Biochemist: The target is a universal stress protein family protein from Syntrophobacteraceae, possibly a single domain of it: MERIVVTVSDEGMEALGALARGISLARRIGARLYVLSLERPGSRAAGASSRLFSVGDEVAERMQMLIEGARADGVSVDIHISEGSYEEALVRFCREYRVTLWIVGIPDKHRRDHHEALMRIHKIRARLGCAVEIVHPKRTMGPTEED

The starting binder is: MTAGEVLAELRRQLAELGEIEALLLRYAERFRDDPDEARRIESLLGLSAFAQEQLREYIERFVRSGSVRRGERYVRFMRRFLRKYRRRAARFRR

Predicted starting complex, target first:
Amino acid sequence: MERIVVTVSDEGMEALGALARGISLARRIGARLYVLSLERPGSRAAGASSRLFSVGDEVAERMQMLIEGARADGVSVDIHISEGSYEEALVRFCREYRVTLWIVGIPDKHRRDHHEALMRIHKIRARLGCAVEIVHPKRTMGPTEED
Amino acid sequence: MTAGEVLAELRRQLAELGEIEALLLRYAERFRDDPDEARRIESLLGLSAFAQEQLREYIERFVRSGSVRRGERYVRFMRRFLRKYRRRAARFRR
């Protein structure tokens, strides 16, 4: 059985695409889906469990809709919240839960943080023993391709 | 619920989303010179578009599977979503 992890962090819109992809794949192949939400250091707000993800409310609502639809379809979706280093939490999670595929979204290639995100993913990939799928955002309207 | 009742309710929910979206489009025109309200309305419009896409997918999956149990889950979730969504949209009423 495939065990898929989708990571959710600061940039929620990229994670939304990755979550949609992970759900689509899990539905097709009968995989177990994990959603790993990585909280910012120091965000130990004592609030009730009113916030499912570290992303903004609008993105969280869309994610919840995707998750509820997946669960209604019989997809096993487990949500995990972890604090601390993104890289360490993910590596530990993948080992502990015997993850077979990590799905992660990256910012649009025209964004300033695109290169940083890609480098971070490659650094983490070198430490994982599972496959990694990078989800790209849909293309922006009509850009001339460079390179 | 019967399968027919599930399908009818999902379609009614989709139509309701469209009706609220039409209202929000009118509010967007009215508030186009108020950046804070325009931003809030744009946010709700984006959520509506996403919800309509998801609901169309729920309908497709329901028709394909015929599973009344799954269909009832879609109906219940969308009912909760619509309750909140209606309230948020109503705040732009004059």

Structural biologist: All the structures and outcomes here are computed predictions, with no experimental check.

Biochemist: The binder's Phe50, in helix 2, rests against the target's Arg62, Met65 and Leu66. Is the effect of Phe50→Asp on affinity positive, negative or null?

Structural biologist: Predicted to be strongly negative. No reliable complex emerges. A short, charged side chain probably cannot cover that greasy patch, and burying it would mean stripping away its water.

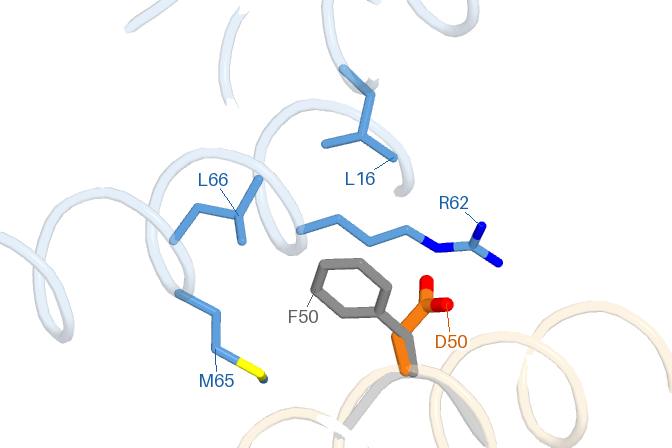
Phe50→Asp overlaid on the earlier pose, with the old side chain gray, the new one orange, and target Leu16, Arg62, Met65 and Leu66 blue. Dashes in these pictures mark polar contacts in a single prediction; the text follows the consensus of the predictions, so the two can differ.

Biochemist: In binder helix 3, Phe77 lies against target Met65 and Glu68. Would Phe77→Glu compromise the binder's hold?

Structural biologist: Yes, severely, by prediction. The variant finds no convincing placement. It likely loses nonpolar contact with Met65 while bringing a negative charge toward Glu68.

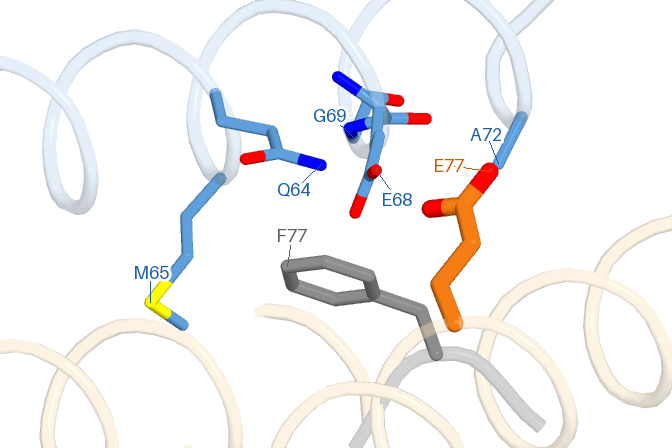
Phe77→Glu with target Gln64, Met65, Glu68, Gly69 and Ala72.

Biochemist: The binder's Gln54, in helix 2, also touches target Met65. Is Gln54→Lys beneficial, detrimental or neutral?

Structural biologist: Detrimental, as modelled. Lysine keeps Met65 and reaches the target's Leu66, while binder Arg61 stops leaning on target Arg27. A charge may sit poorly beside these hydrophobic residues, despite the added contact.

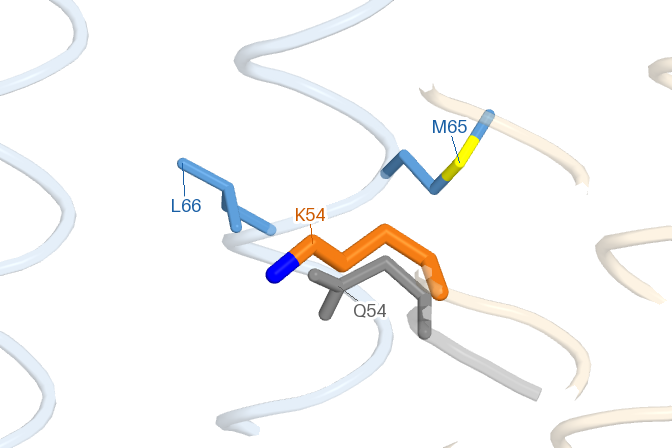
Gln54→Lys with target Met65 and Leu66.

Biochemist: Also in binder helix 2, Gly46 grazes target Arg62, and Tyr58 covers target Gly69 and hydrogen-bonds to the Met65 backbone. Does Gly46→Tyr with Tyr58→Asp make a better binder than the baseline?

Structural biologist: No, a far poorer one is predicted, with no dependable binding arrangement. The new tyrosine could crowd the interface, or aspartate could fail to replace the old ring. The two effects cannot be separated.

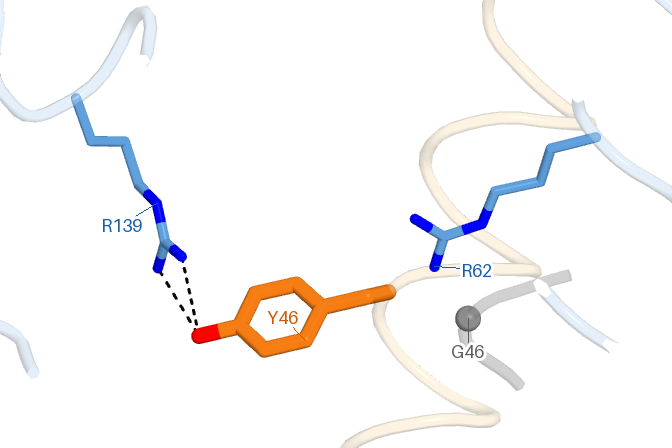
Gly46→Tyr with target Arg62 and Arg139.

Biochemist: Tyr85, in binder helix 3, has no lasting contact with the target. Tell me what Tyr85→Leu does to affinity.

Structural biologist: It raises predicted affinity, and this variant becomes the baseline. Leucine makes no steady contact either, and binder Arg61 stops resting on target Arg27, so the contacts don't explain the gain. Leucine's preference for helices might help the binder's fold.

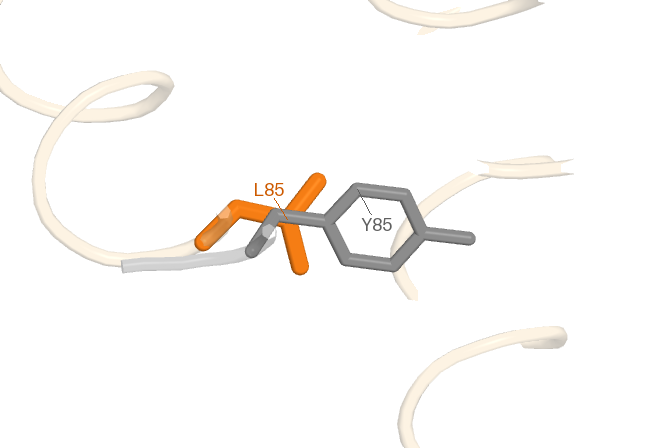
Tyr85→Leu, with no target residue close enough to draw.

Biochemist: In this baseline, binder Tyr58 sits on target Gly69. Does Tyr58→Phe leave binding unchanged?

Structural biologist: No, computed binding goes up, and Phe58 joins Leu85 in the baseline. The ring now meets target Ala72. Binder Arg61 settles against target Arg27 and Asp73, and binder Arg70 gains Ala72. Meanwhile, binder Arg73 leaves Ala72, and Tyr74 loses its hydrogen bond to Asp73. Dropping the hydroxyl may help the ring fit against these small, nonpolar residues.

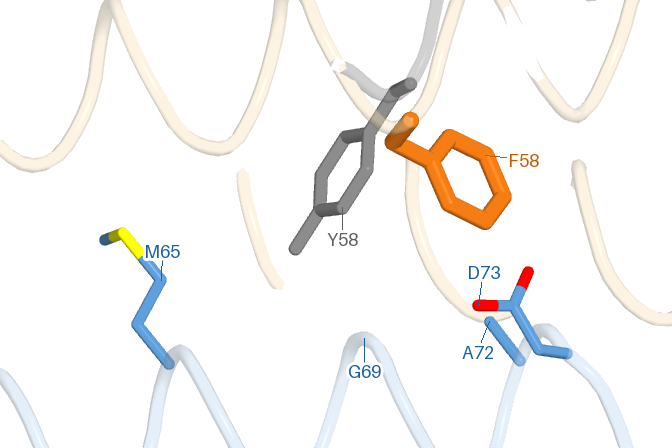
Tyr58→Phe with target Met65, Gly69, Ala72 and Asp73.

Biochemist: Binder Phe77 now touches target Gln64, Met65 and Glu68. On this background, is the effect of Phe77→Glu positive, negative or null?

Structural biologist: Strongly negative in the prediction, again without a trustworthy complex. The same result on both backgrounds suggests that this spot needs nonpolar bulk, or cannot accept an acid near Glu68.

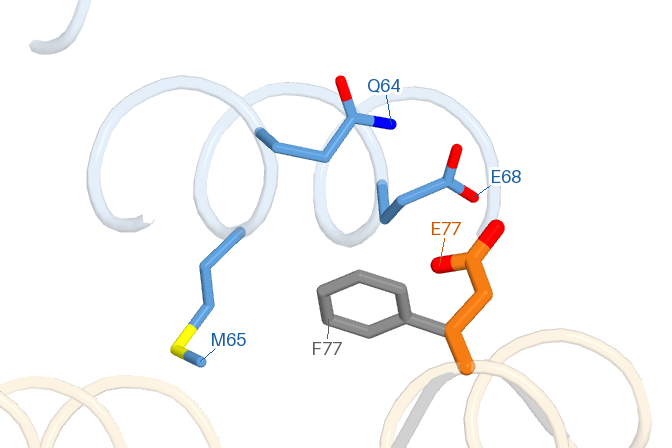
Phe77→Glu overlaid on the earlier pose, with target Gln64, Met65 and Glu68.

Biochemist: Arg70, in binder helix 3, lies across target Ala72, Asp73 and Gly74, where a helix runs into a loop. Would Arg70→Met loosen the hold?

Structural biologist: Yes, it is expected to. Methionine keeps only Ala72. Arginine's reach and positive charge probably suit Asp73 and the helix end, where backbone carbonyls are exposed.

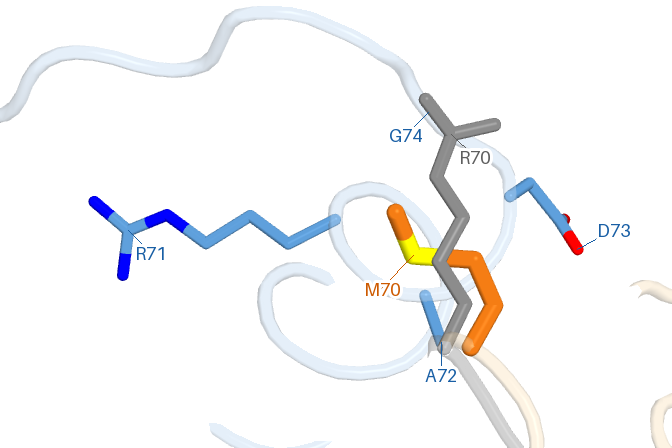
Arg70→Met with target Arg71, Ala72, Asp73 and Gly74.

Biochemist: In binder helix 2, Leu47 touches target Glu61, and Phe58 touches Ala72. Choose a label for Leu47→Ile with Phe58→Ser: beneficial, detrimental or neutral.

Structural biologist: Highly detrimental, by prediction. Isoleucine keeps Glu61 and adds the target's Arg62, but serine makes no steady contact, and nearby contacts rearrange. Losing the ring is a plausible cause, although isoleucine is also less comfortable in helices, and neither mutation is seen alone.

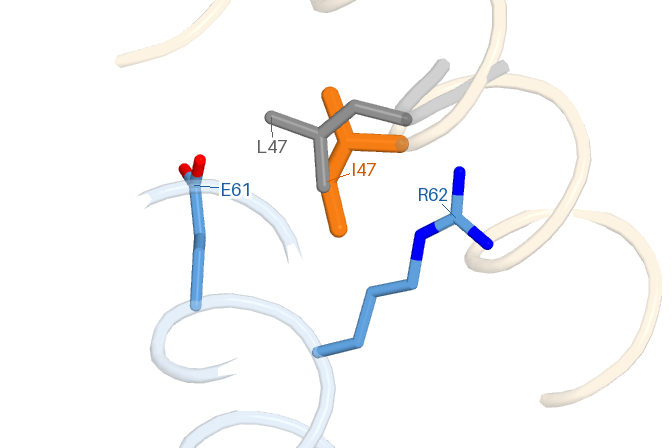
Leu47→Ile with target Glu61 and Arg62.

Biochemist: The binder's Arg61, in helix 2, forms a salt bridge with target Asp73 and leans on Arg27, a like charge. Is the Arg61→Gln variant a better binder than the baseline?

Structural biologist: No, it is modelled as much poorer. Glutamine only brushes Asp73, and binder Arg70 loses target Gly74. The salt bridge apparently outweighs any repulsion from Arg27.

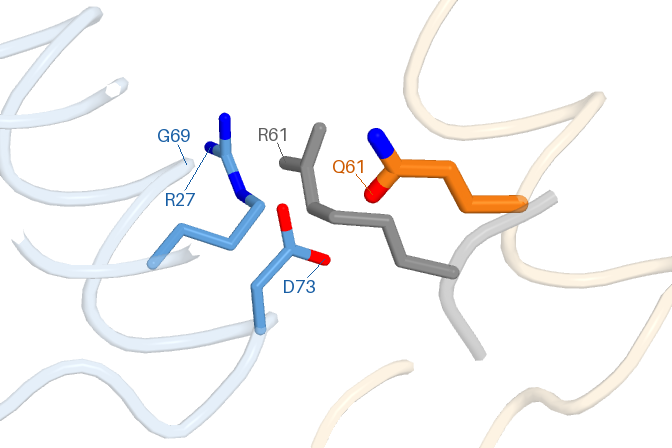
Arg61→Gln with target Arg27, Gly69 and Asp73.

Biochemist: Take binder Leu47, against target Glu61, and binder Arg61, paired with Asp73. What does Leu47→Trp with Arg61→Trp do to affinity?

Structural biologist: It sharply lowers predicted affinity, and no credible complex forms. Tryptophan cannot make the salt bridge, which might be explanation enough. Whether the bulk at position 47 also hurts remains open.

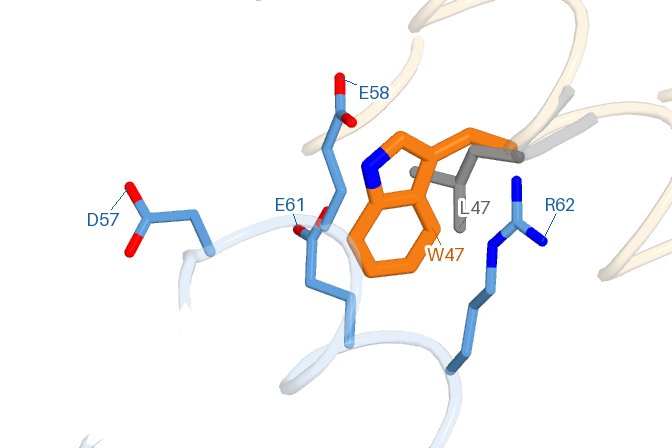
Leu47→Trp overlaid on the earlier pose, with target Asp57, Glu58, Glu61 and Arg62.

Biochemist: Does Leu47→Glu alone, at that same contact with target Glu61, leave binding unchanged?

Structural biologist: No, computed binding falls steeply, and the binder's placement becomes uncertain. Leucine can lie along the hydrocarbon part of a charged side chain. Glutamate is probably repelled by the target's Glu58 and Glu61, even with Arg62 nearby.

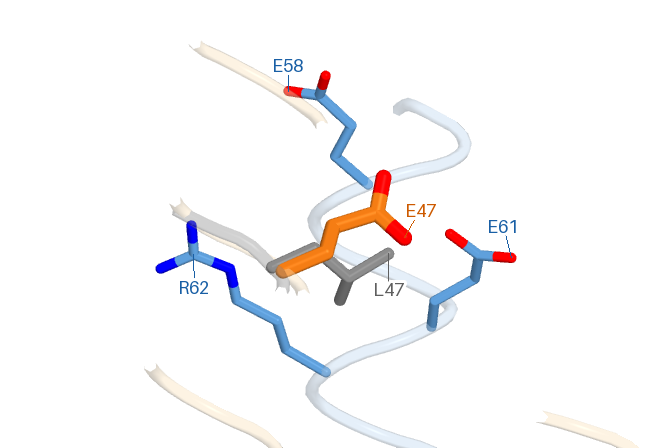
Leu47→Glu overlaid on the earlier pose, with target Glu58, Glu61 and Arg62.

Biochemist: Ala3 and Leu25, in binder helix 1, make no regular contact with the target. Is the effect of Ala3→Arg with Leu25→Glu positive, negative or null?

Structural biologist: Positive, as predicted, so both enter the baseline. Neither new residue holds on to the target. Elsewhere, binder Arg73 regains target Ala72, with a hydrogen bond to its backbone, and Phe77 reaches Gly69. Binder Phe58 and Arg70 leave Ala72, and Arg61 packs less against Asp73. Any benefit seems indirect, and neither mutation can be singled out.

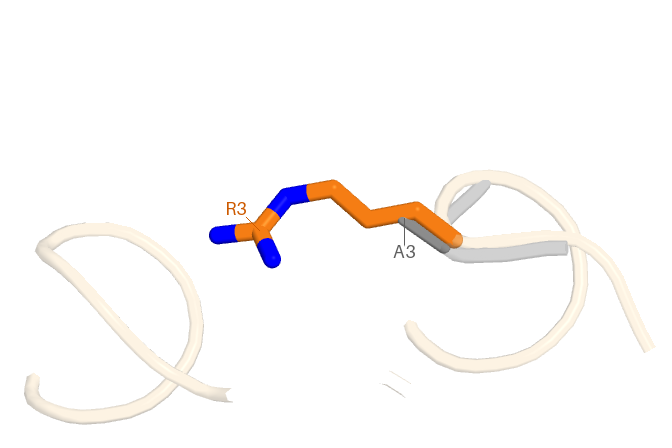
Ala3→Arg, with the old binder overlaid on the new pose and no target residue close enough to draw.

Biochemist: Leu23, in binder helix 1, has no steady target contact, and Met78, in helix 3, skims target Met65. Would Leu23→Gln with Met78→Phe compromise the hold?

Structural biologist: Unlikely; the predicted hold stays about the same, and the baseline stands. Gln23 remains off the interface, while Phe78 presses on Met65. Binder Phe58 and Arg70 recover target Ala72, but Arg73 loses its hydrogen bond and Phe77 leaves Gly69. These gains and losses may cancel.

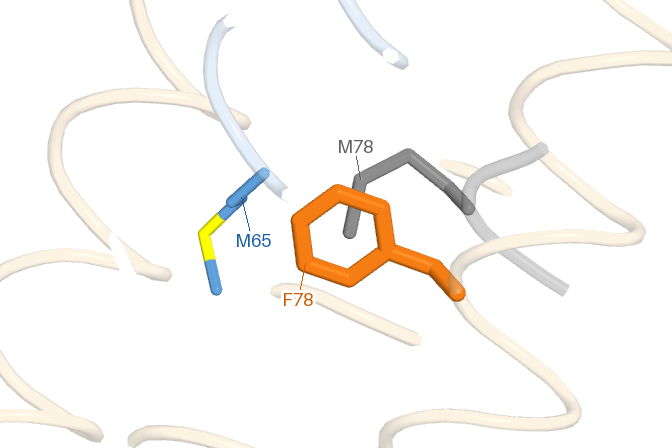
Met78→Phe with target Met65.

Biochemist: In binder helix 3, Phe77 covers target Met65, Glu68 and Gly69, and Arg88 forms a salt bridge with Glu61. Is Phe77→Tyr with Arg88→His beneficial, detrimental or neutral?

Structural biologist: Roughly neutral in the prediction, so neither is kept. The binder shifts on the target. Tyr77 retains Met65 and Glu68 and hydrogen-bonds to Glu61, while His88 has no stable partner. The backbone of binder Gly46 also gains a hydrogen bond to target Arg62. The new bonds may offset the lost salt bridge.

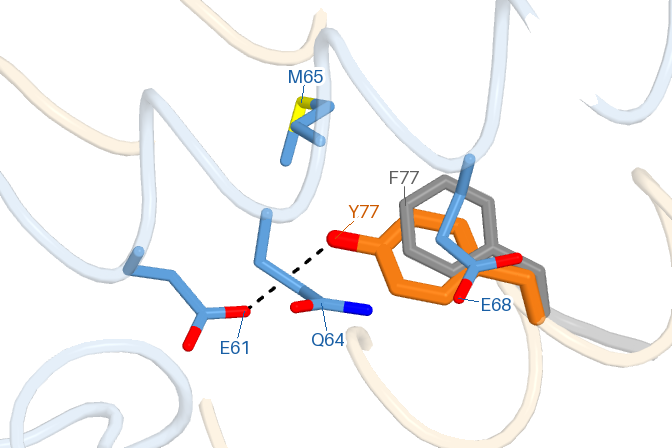
Phe77→Tyr, with the old binder overlaid on the new pose, beside target Glu61, Gln64, Met65 and Glu68.

Biochemist: Which design is best overall?

Structural biologist: The one carrying Ala3→Arg, Leu25→Glu, Tyr58→Phe and Tyr85→Leu. It is predicted to bind far better than the starting design, with a confidently modelled interface. Its sequence is: MTRGEVLAELRRQLAELGEIEALLERYAERFRDDPDEARRIESLLGLSAFAQEQLREFIERFVRSGSVRRGERYVRFMRRFLRKLRRRAARFRR

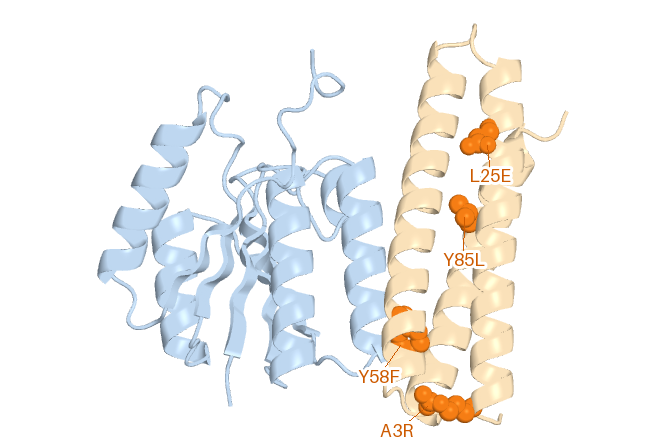
The final complex, with the target pale blue, the binder pale orange, and side chains that differ from the start as orange spheres.

Biochemist: What does this target want from a binder?

Structural biologist: The predictions favor nonpolar cover around the target's Met65, supplied by binder helices 2 and 3. Phe50 spans target Leu16, Arg62, Met65 and Leu66, while Phe77 covers Met65, Glu68 and Gly69. Binder Ala51, Gln54 and Phe81 complete the patch. Position 77 seems to want an aromatic ring, and position 58, finally resting by target Asp73, does better with phenylalanine than tyrosine. Leucine suits position 47, beside target Glu61 and Arg62.

At the edge, the predictions favor arginine at binder positions 61 and 70, near target Asp73. Arg88 pairs with target Glu61 at the other end, though it may be replaceable when Tyr77 takes over that partner. Away from the interface, they favor Leu85 and the Arg3 and Glu25 pair, for unclear reasons. They argue against acids at binder positions 47, 50 and 77, lysine at 54, and neutral replacements for Arg61 or Arg70.